Side-chain changes in a nanobody against a DUF3791 protein

The target is a DUF3791 domain-containing protein from Eggerthellaceae.

Target sequence: MSEIERRKIDFSVFLLHRLSDRFERPAAHLYRELEPAKVFEGYVIPYYDVLHTLGEEYLVEDVIAYARNRGVML

Starting nanobody, numbered sequentially along the chain: QVQLVESGGGSVQAGGSLRLSCAASGSTISDYYMAWFRQAPGKGREGVAVIYKEPYYLDAVKGRFTISQDNAKNTLYLQMNSLKPEDTAMYYCAAARKSRKHIGLFIDDSYDYWGQGTQVTVSS

Backbone model:
């Protein structure tokens, strides 16, 4: 596994726990809601270069907006 | 309200280059976040590049595509180099007002104004 792939995975895990804290829902439950909509594989990973440079609050709101656009009930 | 018209699409061989233009009218593009989106057959629309505080890119096109803006000509550009068959898609110019507090930079529903698209076809 390459260094950049590891950083993308670590970023995805970080973001999942921020969402878990924001919604006060277990990370595992949120992942099951987000995975069918490809939130990580279809958005967080392909746009890593820009998303990881954003401020945390902007990042969290941006990912929530993406998930809701994909039909996830958050 | 801004109107957007794309041009510059066409057919090229893999490894080739194209430059897309998006001519804007009715408003000054400096008041908007400007972006390029693309949609391949049977797929959802995906963000390709956006000018926010600086240019941002889909990882798959970074280093090959360059978004730029000429405010004097009220025109947005996308320079596409080292084109690949997977870049084949309808390319759309999109705009969202900068007065919005938050936009999803690569989320199509955040953009209120769209061109009709220009087709890019890359053959191997």
């Amino acid at each position: 596994m390459s260094e950049i792939e590891r950083r993308k995975i670590d970023f995805s895990v970080f973001l999942l726990h921020r969402l878990s804290d924001r919604f006060e829902r277990p990370a595992a439950h949120l992942y099951r809601e987000l995975e069918p909509a490809k939130v990580f594989e279809g958005y967080v990973i392909p746009y890593y270069d820009v998303l990881h440079t954003l401020g945390e609050e902007y990042l969290v709101e941006d990912v929530i907006a993406y998930a809701r656009n994909r039909g996830v009930m958050l | 309200q801004v109107q957007l018209v794309e041009s510059g699409g066409g057919s090229v061989q893999a490894g080739g280059s194209l430059r897309l233009s998006c001519a804007a009218s009715g408003s000054t593009i400096s008041d908007y976040y400007m972006a390029w989106f693309r949609q391949a057959p049977g797929k959802g629309r995906e963000g390709v590049a956006v000018i926010y505080k600086e240019p941002y890119y889909l990882d798959a096109v970074k280093g090959r595509f360059t978004i730029s803006q000429d405010n004097a000509k009220n025109t947005l550009y996308l320079q596409m180099n080292s084109l690949k068959p997977e870049d084949t898609a309808m390319y759309y110019c999109a705009a969202a007002r900068k007065s919005r507090k938050h936009i999803g930079l690569f989320i199509d529903d955040s953009y209120d104004y769209w061109g009709q698209g220009t087709q890019v076809t890359v053959s191997s």

All structures and outcomes here are a model's predictions, untested by experiment.

The first variant of the nanobody is Y56L+L58A+D109N. In CDR2, Tyr56 rests on target Val50 and Leu58 on target Pro46 and Tyr47; in CDR3, Asp109 hydrogen-bonds to target Asn69. The variant ranks far better and becomes the incumbent, the design to beat. Leu56 and Asn109 keep their predecessors' contacts, while Ala58 reaches only target Tyr47. Binder Asp59 gains a hydrogen bond to the backbone of target Tyr48, and binder Lys62 loses a salt bridge to target Asp49. The smaller Ala58 may let its neighbor settle closer, but no single change can be credited.

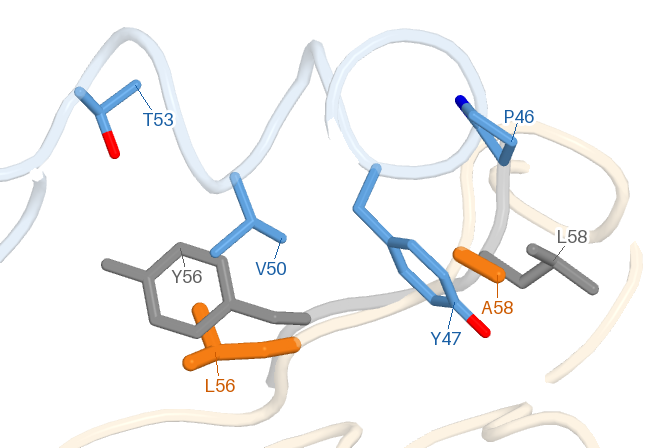
L58A and Y56L near target Pro46, Tyr47, Val50 and Thr53, with old side chains gray, new ones orange and target residues blue. Dashes in these pictures mark polar contacts in a single prediction; a bond that most other predictions lack is treated as absent in the text.

L56Y+I107V+S110A restores the tyrosine facing target Val50 and alters CDR3, where Ile107 lies against target Tyr43, Ala65, Tyr66 and Asn69 and Ser110 has no steady contact. Binding is predicted to improve, and this becomes the incumbent. Each changed position keeps the same partners, or none, but the loop adjusts. Binder His102 replaces Ile103 in making a backbone hydrogen bond to target Tyr58, Ile103 reaches target Glu61, and Gly104 bonds through its backbone to target Asp62. The shorter valine may help the loop seat itself.

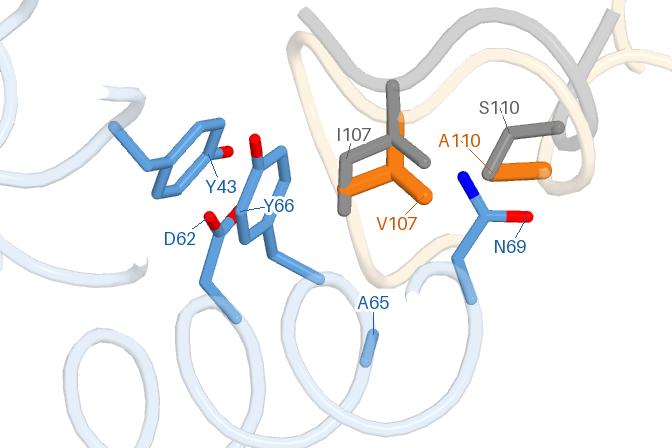
I107V and S110A, with target Tyr43, Asp62, Ala65, Tyr66 and Asn69.

Y57I+D59F+I103T replaces Tyr57, which grazes target Val50, and Ile103, which touches target Tyr58 and Glu61. It also replaces Asp59, which forms a salt bridge with target Lys8 and backbone hydrogen bonds with target Pro46, Tyr48 and Asp49, despite sharing the last one's charge. The result ranks far worse. Ile57 and Thr103 keep the old contacts, but Phe59 only brushes target Pro46 and Asp49. Losing the aspartate's polar network is the likeliest cause.

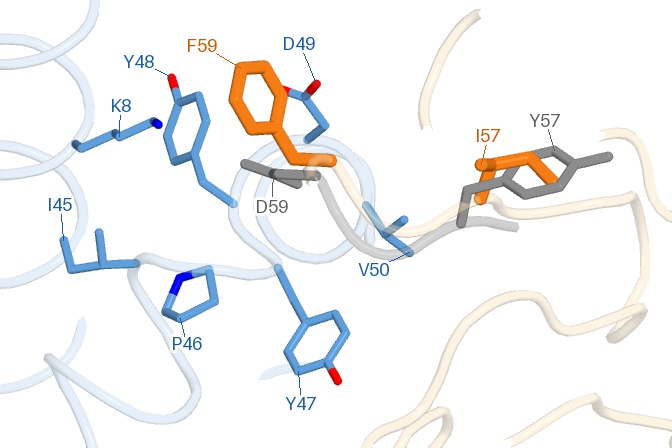
D59F and Y57I, with target Lys8 and Ile45 through Val50.

G104D adds a side chain to the glycine whose backbone bonds to target Asp62. By the model, this variant is far less likely to bind, and it cannot be placed reliably on the target. The new carboxylate probably crowds a close backbone approach and repels the target's aspartate.

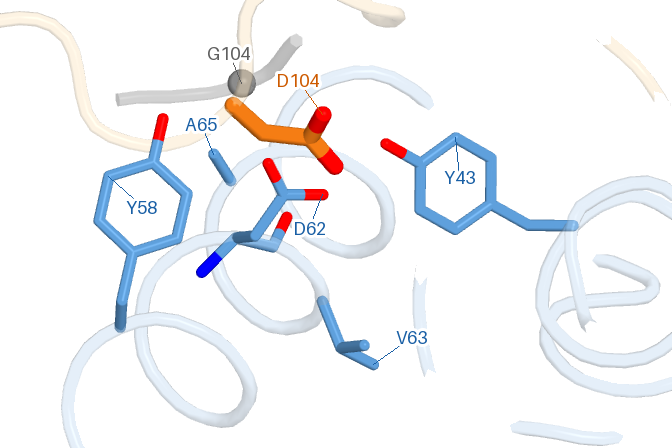
G104D laid onto the earlier design's pose, with target Tyr43, Tyr58, Asp62, Val63 and Ala65.

A58Y+G104A+F106D alters Ala58 beside target Tyr47, Gly104 beside target Asp62, and Phe106, which nestles against target Tyr43, Tyr47 and Val50. It ranks far worse, with no dependable binding geometry. A charge in that largely nonpolar patch is plausibly costly, though the added bulk at the other positions could contribute.

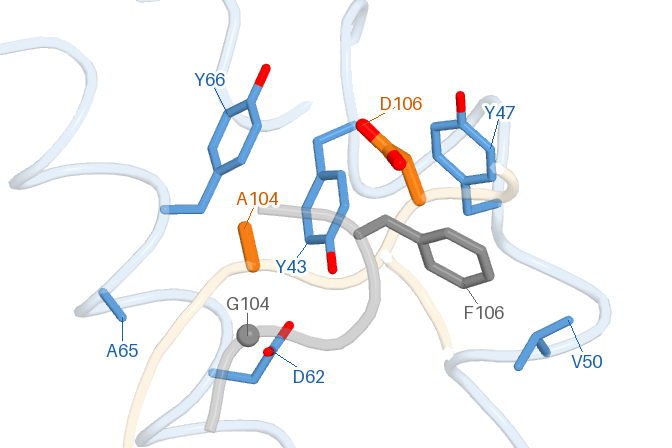
F106D and G104A, with target Tyr43, Tyr47, Val50, Asp62, Ala65 and Tyr66.

In Y56N+I103F+G104A, the outgoing residues contact target Val50, target Tyr58 and Glu61, and target Asp62, respectively. This combination is predicted to impair binding. Asn56 still meets target Val50, and Phe103 takes over the backbone bond to target Tyr58 from binder His102. Ala104 touches target Asp62 without the hydrogen bond, and binder Val107 leaves target Ala65. Even a methyl group at 104 may nudge the loop out of place, though it is not tested alone.

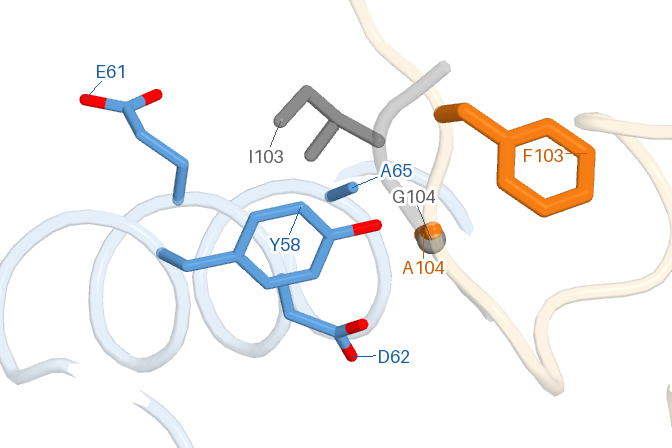
I103F and G104A, with target Tyr58, Glu61, Asp62 and Ala65.

Y56R+D59G+G104W replaces the tyrosine on target Val50, the aspartate paired with target Lys8 and the glycine against target Asp62. The variant ranks far worse, and its position on the target is uncertain. Glycine cannot form the salt bridge and tryptophan probably cannot fit, so either might suffice.

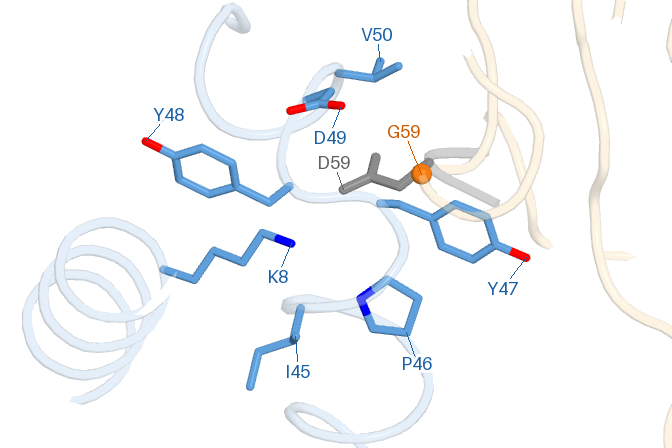
D59G, with target Lys8 and Ile45 through Val50.

Y56N+D59G+L105D alters the same CDR2 positions, facing target Val50 and Lys8, along with Leu105, which lies against target Leu54 and Tyr58 and bonds through its backbone to target Asp62. Predicted binding is much poorer, and no trustworthy complex emerges. Besides lacking the salt bridge, the variant puts a negative charge on a hydrophobic contact near an acidic residue, which probably compounds the damage.

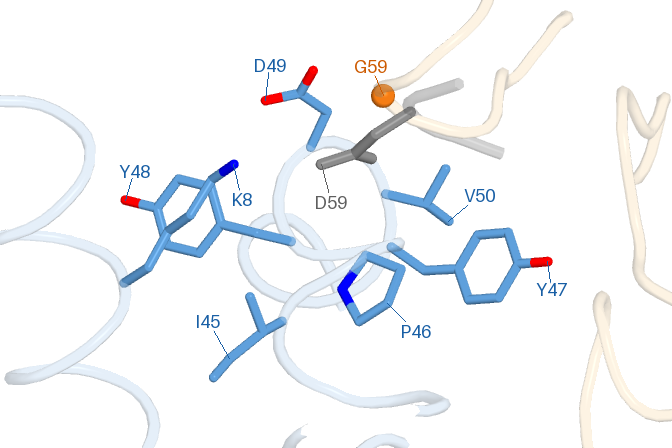
D59G beside target Lys8 and the stretch from Ile45 to Val50.

D59T+I103L+F106P changes the partner of target Lys8, the isoleucine on target Tyr58 and Glu61, and the phenylalanine among target Tyr43, Tyr47 and Val50. The model ranks it far worse and finds no convincing placement. Threonine lacks aspartate's charge, while proline removes an aromatic ring and constrains the backbone; both are plausible causes.

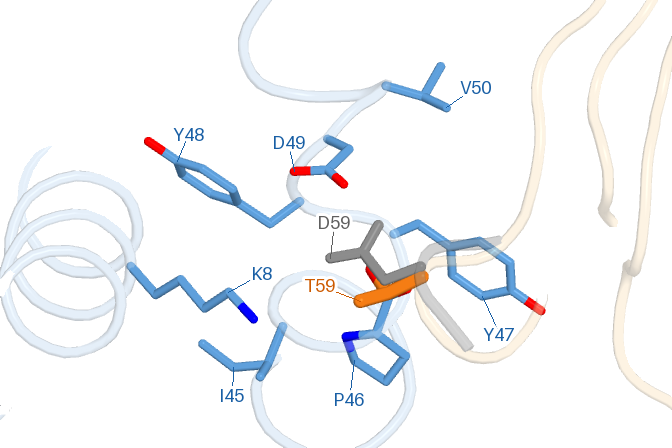
D59T laid onto the earlier design's pose, with target Lys8 and Ile45 through Val50.

E54G removes a CDR2 glutamate that has no steady contact with the target. The variant ranks better and becomes the incumbent. Gly54 makes no steady contact either, so the contacts do not explain the gain. Greater loop freedom, or less negative charge facing an acidic target, might be responsible.

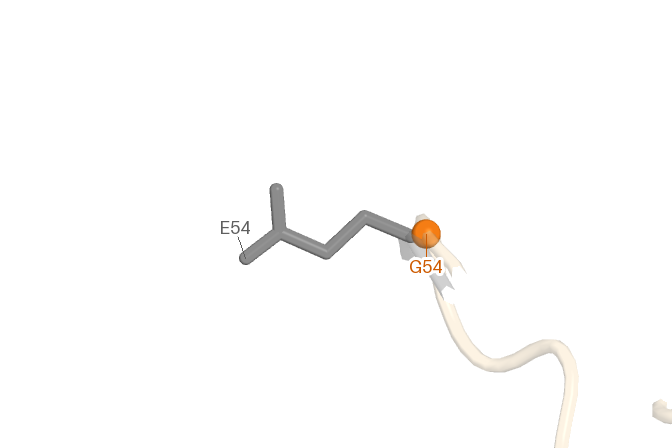
E54G, with no target residue close enough to be drawn.

G104R offers a positive side chain where the glycine backbone meets target Asp62. The change is predicted to impair binding severely, leaving no reliable arrangement of the two chains. Since aspartate and arginine each do badly here on their own, the likely constraint is space or backbone shape more than charge.

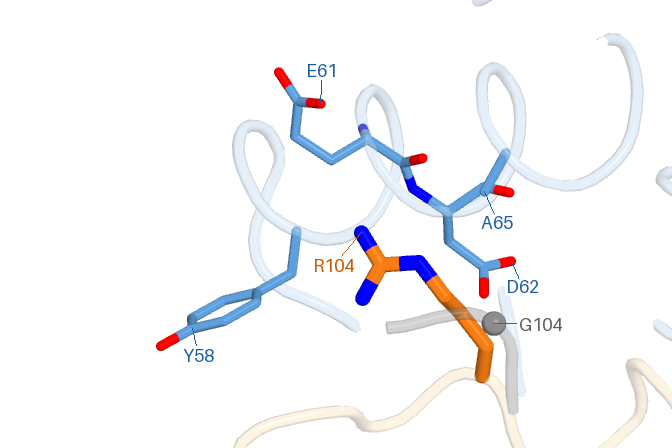
G104R, with target Tyr58, Glu61, Asp62 and Ala65.

Y56S+F106L+D108N shrinks Tyr56, on target Val50, and Phe106, on target Tyr43, Tyr47 and Val50. It also neutralizes Asp108, which hydrogen-bonds to target Asn69. It ranks far worse, and the model cannot settle on a complex. Removing both rings around target Val50 may leave that patch poorly covered, although the effect of Asn108 cannot be separated.

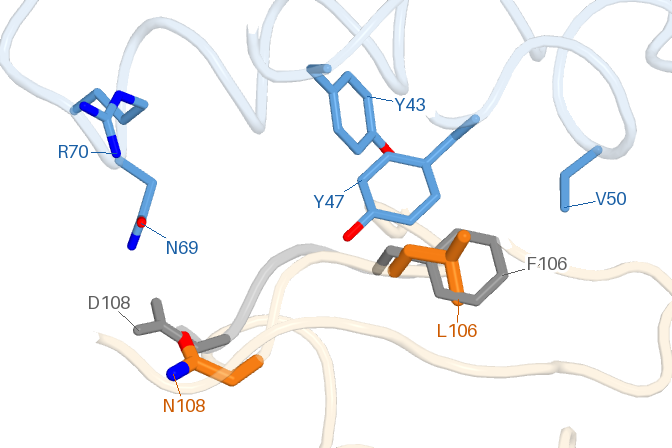
F106L and D108N, with target Tyr43, Tyr47, Val50, Asn69 and Arg70.

G104Y+F106V+N109F alters CDR3 where it meets target Asp62, the patch around target Tyr47, and target Asn69. By the model, binding becomes far less likely, with no credible pose. Tyr104 probably crowds the interface, Val106 offers less surface, and the Phe109 side chain cannot hydrogen-bond.

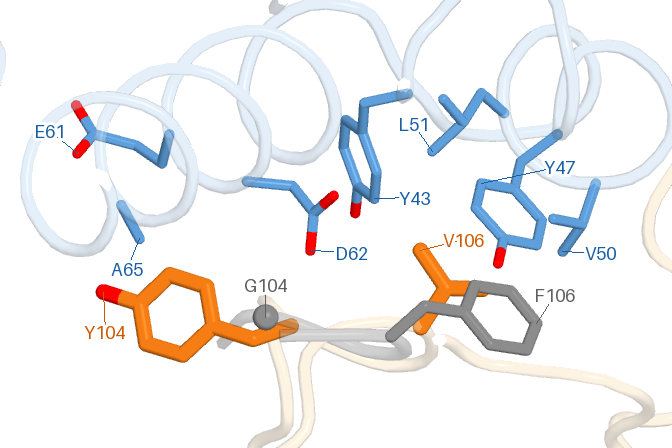
F106V and G104Y, with target Tyr43, Tyr47, Val50, Leu51, Glu61, Asp62 and Ala65.

Y57I+A58P+D108Y replaces residues that graze target Val50, touch target Tyr47 and hydrogen-bond to target Asn69, respectively. This variant ranks far worse and is not placed with any certainty. Proline might distort the backbone next to binder Asp59, or tyrosine might be too large at 108.

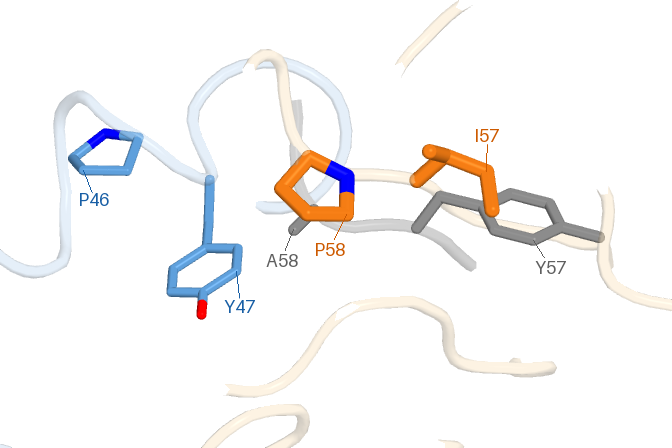
A58P and Y57I, with target Pro46 and Tyr47.

N109Y exchanges the asparagine that hydrogen-bonds to target Asn69 for an aromatic residue. Predicted binding suffers greatly. Tyr109 still touches target Asn69 but bonds instead to the backbone of target Ala65, which binder Val107 no longer reaches. Farther off, binder Asp59 loses its contact with target Tyr47 and its bond to target Tyr48. The large ring seems to shift the whole nanobody, so a new hydrogen bond need not be a net gain.

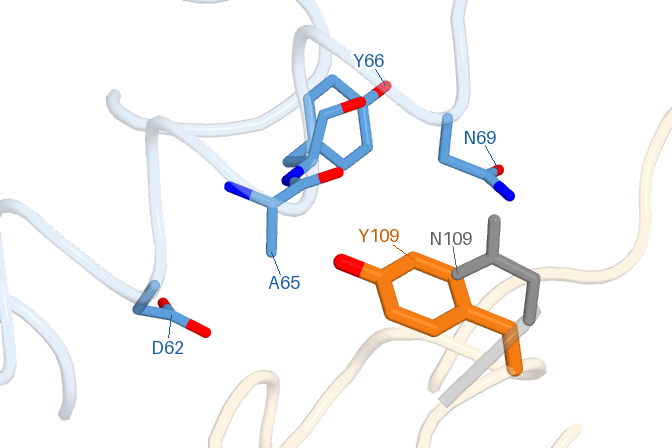
N109Y, with target Asp62, Ala65, Tyr66 and Asn69.

D59K+D108E+N109W reverses the charge that pairs with target Lys8 and enlarges both residues bonded to target Asn69. It ranks far worse, without a well-defined complex. Lys59 could in principle attract target Asp49, but it would probably repel target Lys8, and Trp109 may be as awkward as tyrosine.

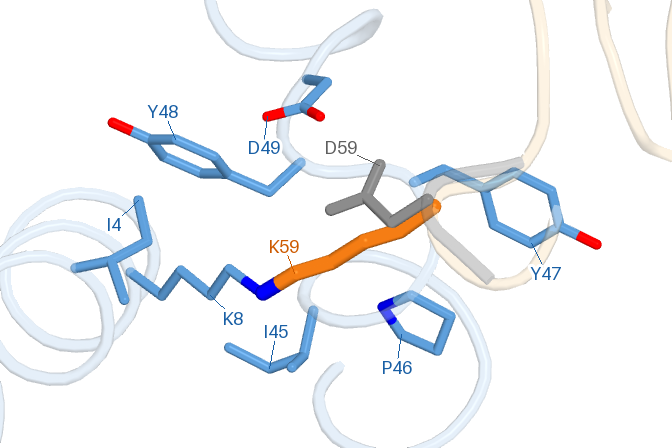
D59K laid onto the earlier design's pose, with target Ile4, Lys8 and Ile45 through Asp49.

G104T+F106R+N109D changes the glycine at target Asp62 and the phenylalanine at target Tyr43, Tyr47 and Val50, and restores the original aspartate at target Asn69. The model finds binding far less likely and gives no dependable placement. Asp109 made its hydrogen bond in the starting design, so suspicion falls mainly on the branched Thr104 and charged Arg106.

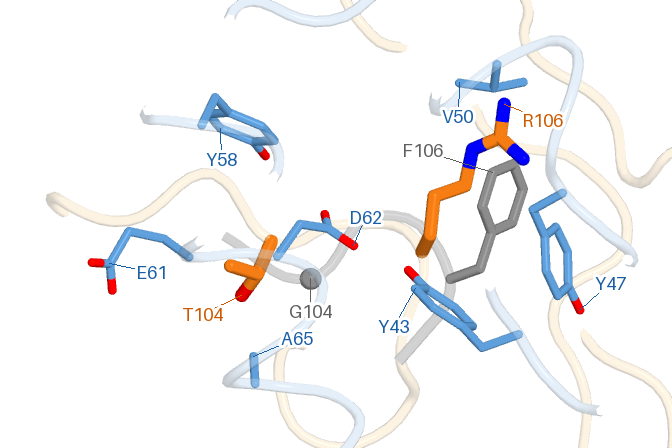
F106R and G104T laid onto the earlier design's pose, with target Tyr43, Tyr47, Val50, Tyr58, Glu61, Asp62 and Ala65.

I103M replaces an isoleucine that now rests against target Tyr58, Glu61 and Asp62. The variant ranks worse. Met103 only skims target Glu61, Asp62 and Ala65, and binder Asp59 loses its bond to target Tyr48 and draws away from target Asp49. Compact, branched isoleucine apparently sits on this helix better than flexible methionine.

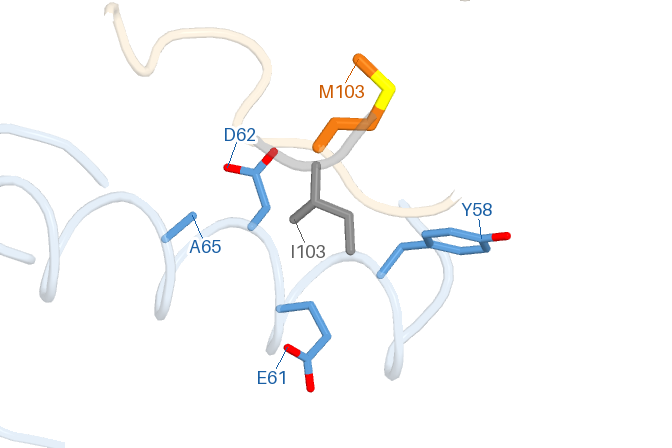
I103M, with target Tyr58, Glu61, Asp62 and Ala65.

V107I returns the original isoleucine to the site formed by target Tyr43, Ala65, Tyr66 and Asn69. It is predicted to impair binding greatly. Ile107 keeps those partners, but binder Leu105 loses target Leu54, Phe106 loses target Tyr43, and Asp108 loses its bond to target Asn69. One extra carbon seems enough to lift the neighboring residues, which suggests that valine contributed to the earlier gain.

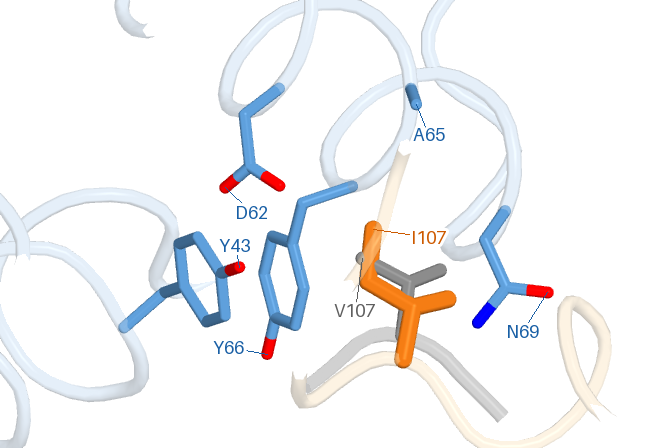
V107I, with target Tyr43, Asp62, Ala65, Tyr66 and Asn69.

The best design overall carries E54G+L58A+I107V+D109N+S110A. It ranks far better than the start, and its interface is predicted with confidence.

Final sequence: QVQLVESGGGSVQAGGSLRLSCAASGSTISDYYMAWFRQAPGKGREGVAVIYKGPYYADAVKGRFTISQDNAKNTLYLQMNSLKPEDTAMYYCAAARKSRKHIGLFVDNAYDYWGQGTQVTVSS

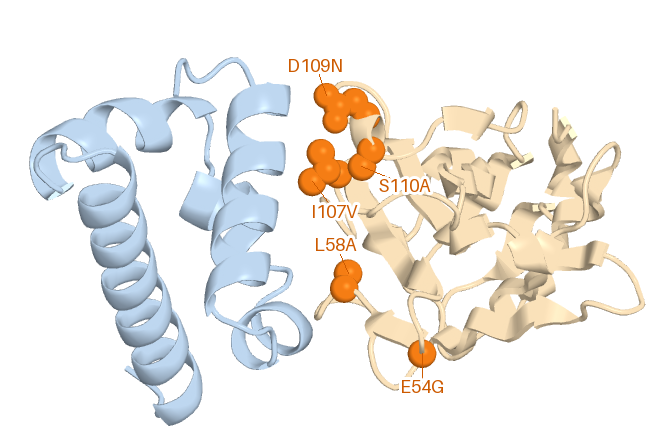
The whole final complex, with the target pale blue, the binder pale orange and side chains that differ from the start as orange spheres.

Against this target, the predictions favor a polar anchor in CDR2 and a closely fitted CDR3. The anchor is binder Asp59, which pairs with target Lys8 and bonds to the backbone of target Pro46, Tyr48 and Asp49. Every variant replacing it ranks far worse, though each carries other changes. Beside it, the best design has a small Ala58 on target Tyr47 and Tyr56 on target Val50. From the framework, binder Gly47 makes a backbone bond to target Tyr47, and binder Lys62 again forms a salt bridge with target Asp49.

In CDR3, the model prefers branched Ile103 against target Tyr58, and glycine at 104, whose backbone joins that of Leu105 in bonding to target Asp62. The side chains of binder Leu105 and Phe106 cover the patch of target Leu54, Tyr58, Tyr43, Tyr47 and Val50, where hydrophobic and aromatic groups appear best suited, though neither residue is changed alone. Position 107 calls for valine rather than isoleucine, and the small polar Asp108 and Asn109 suit target Asn69.

The predictions argue against any side chain at binder position 104, extra bulk at 107 or 109, charge at 105 or 106, and loss of the carboxylate at 59. They also favor looking just outside the contact surface, as glycine at binder position 54 shows.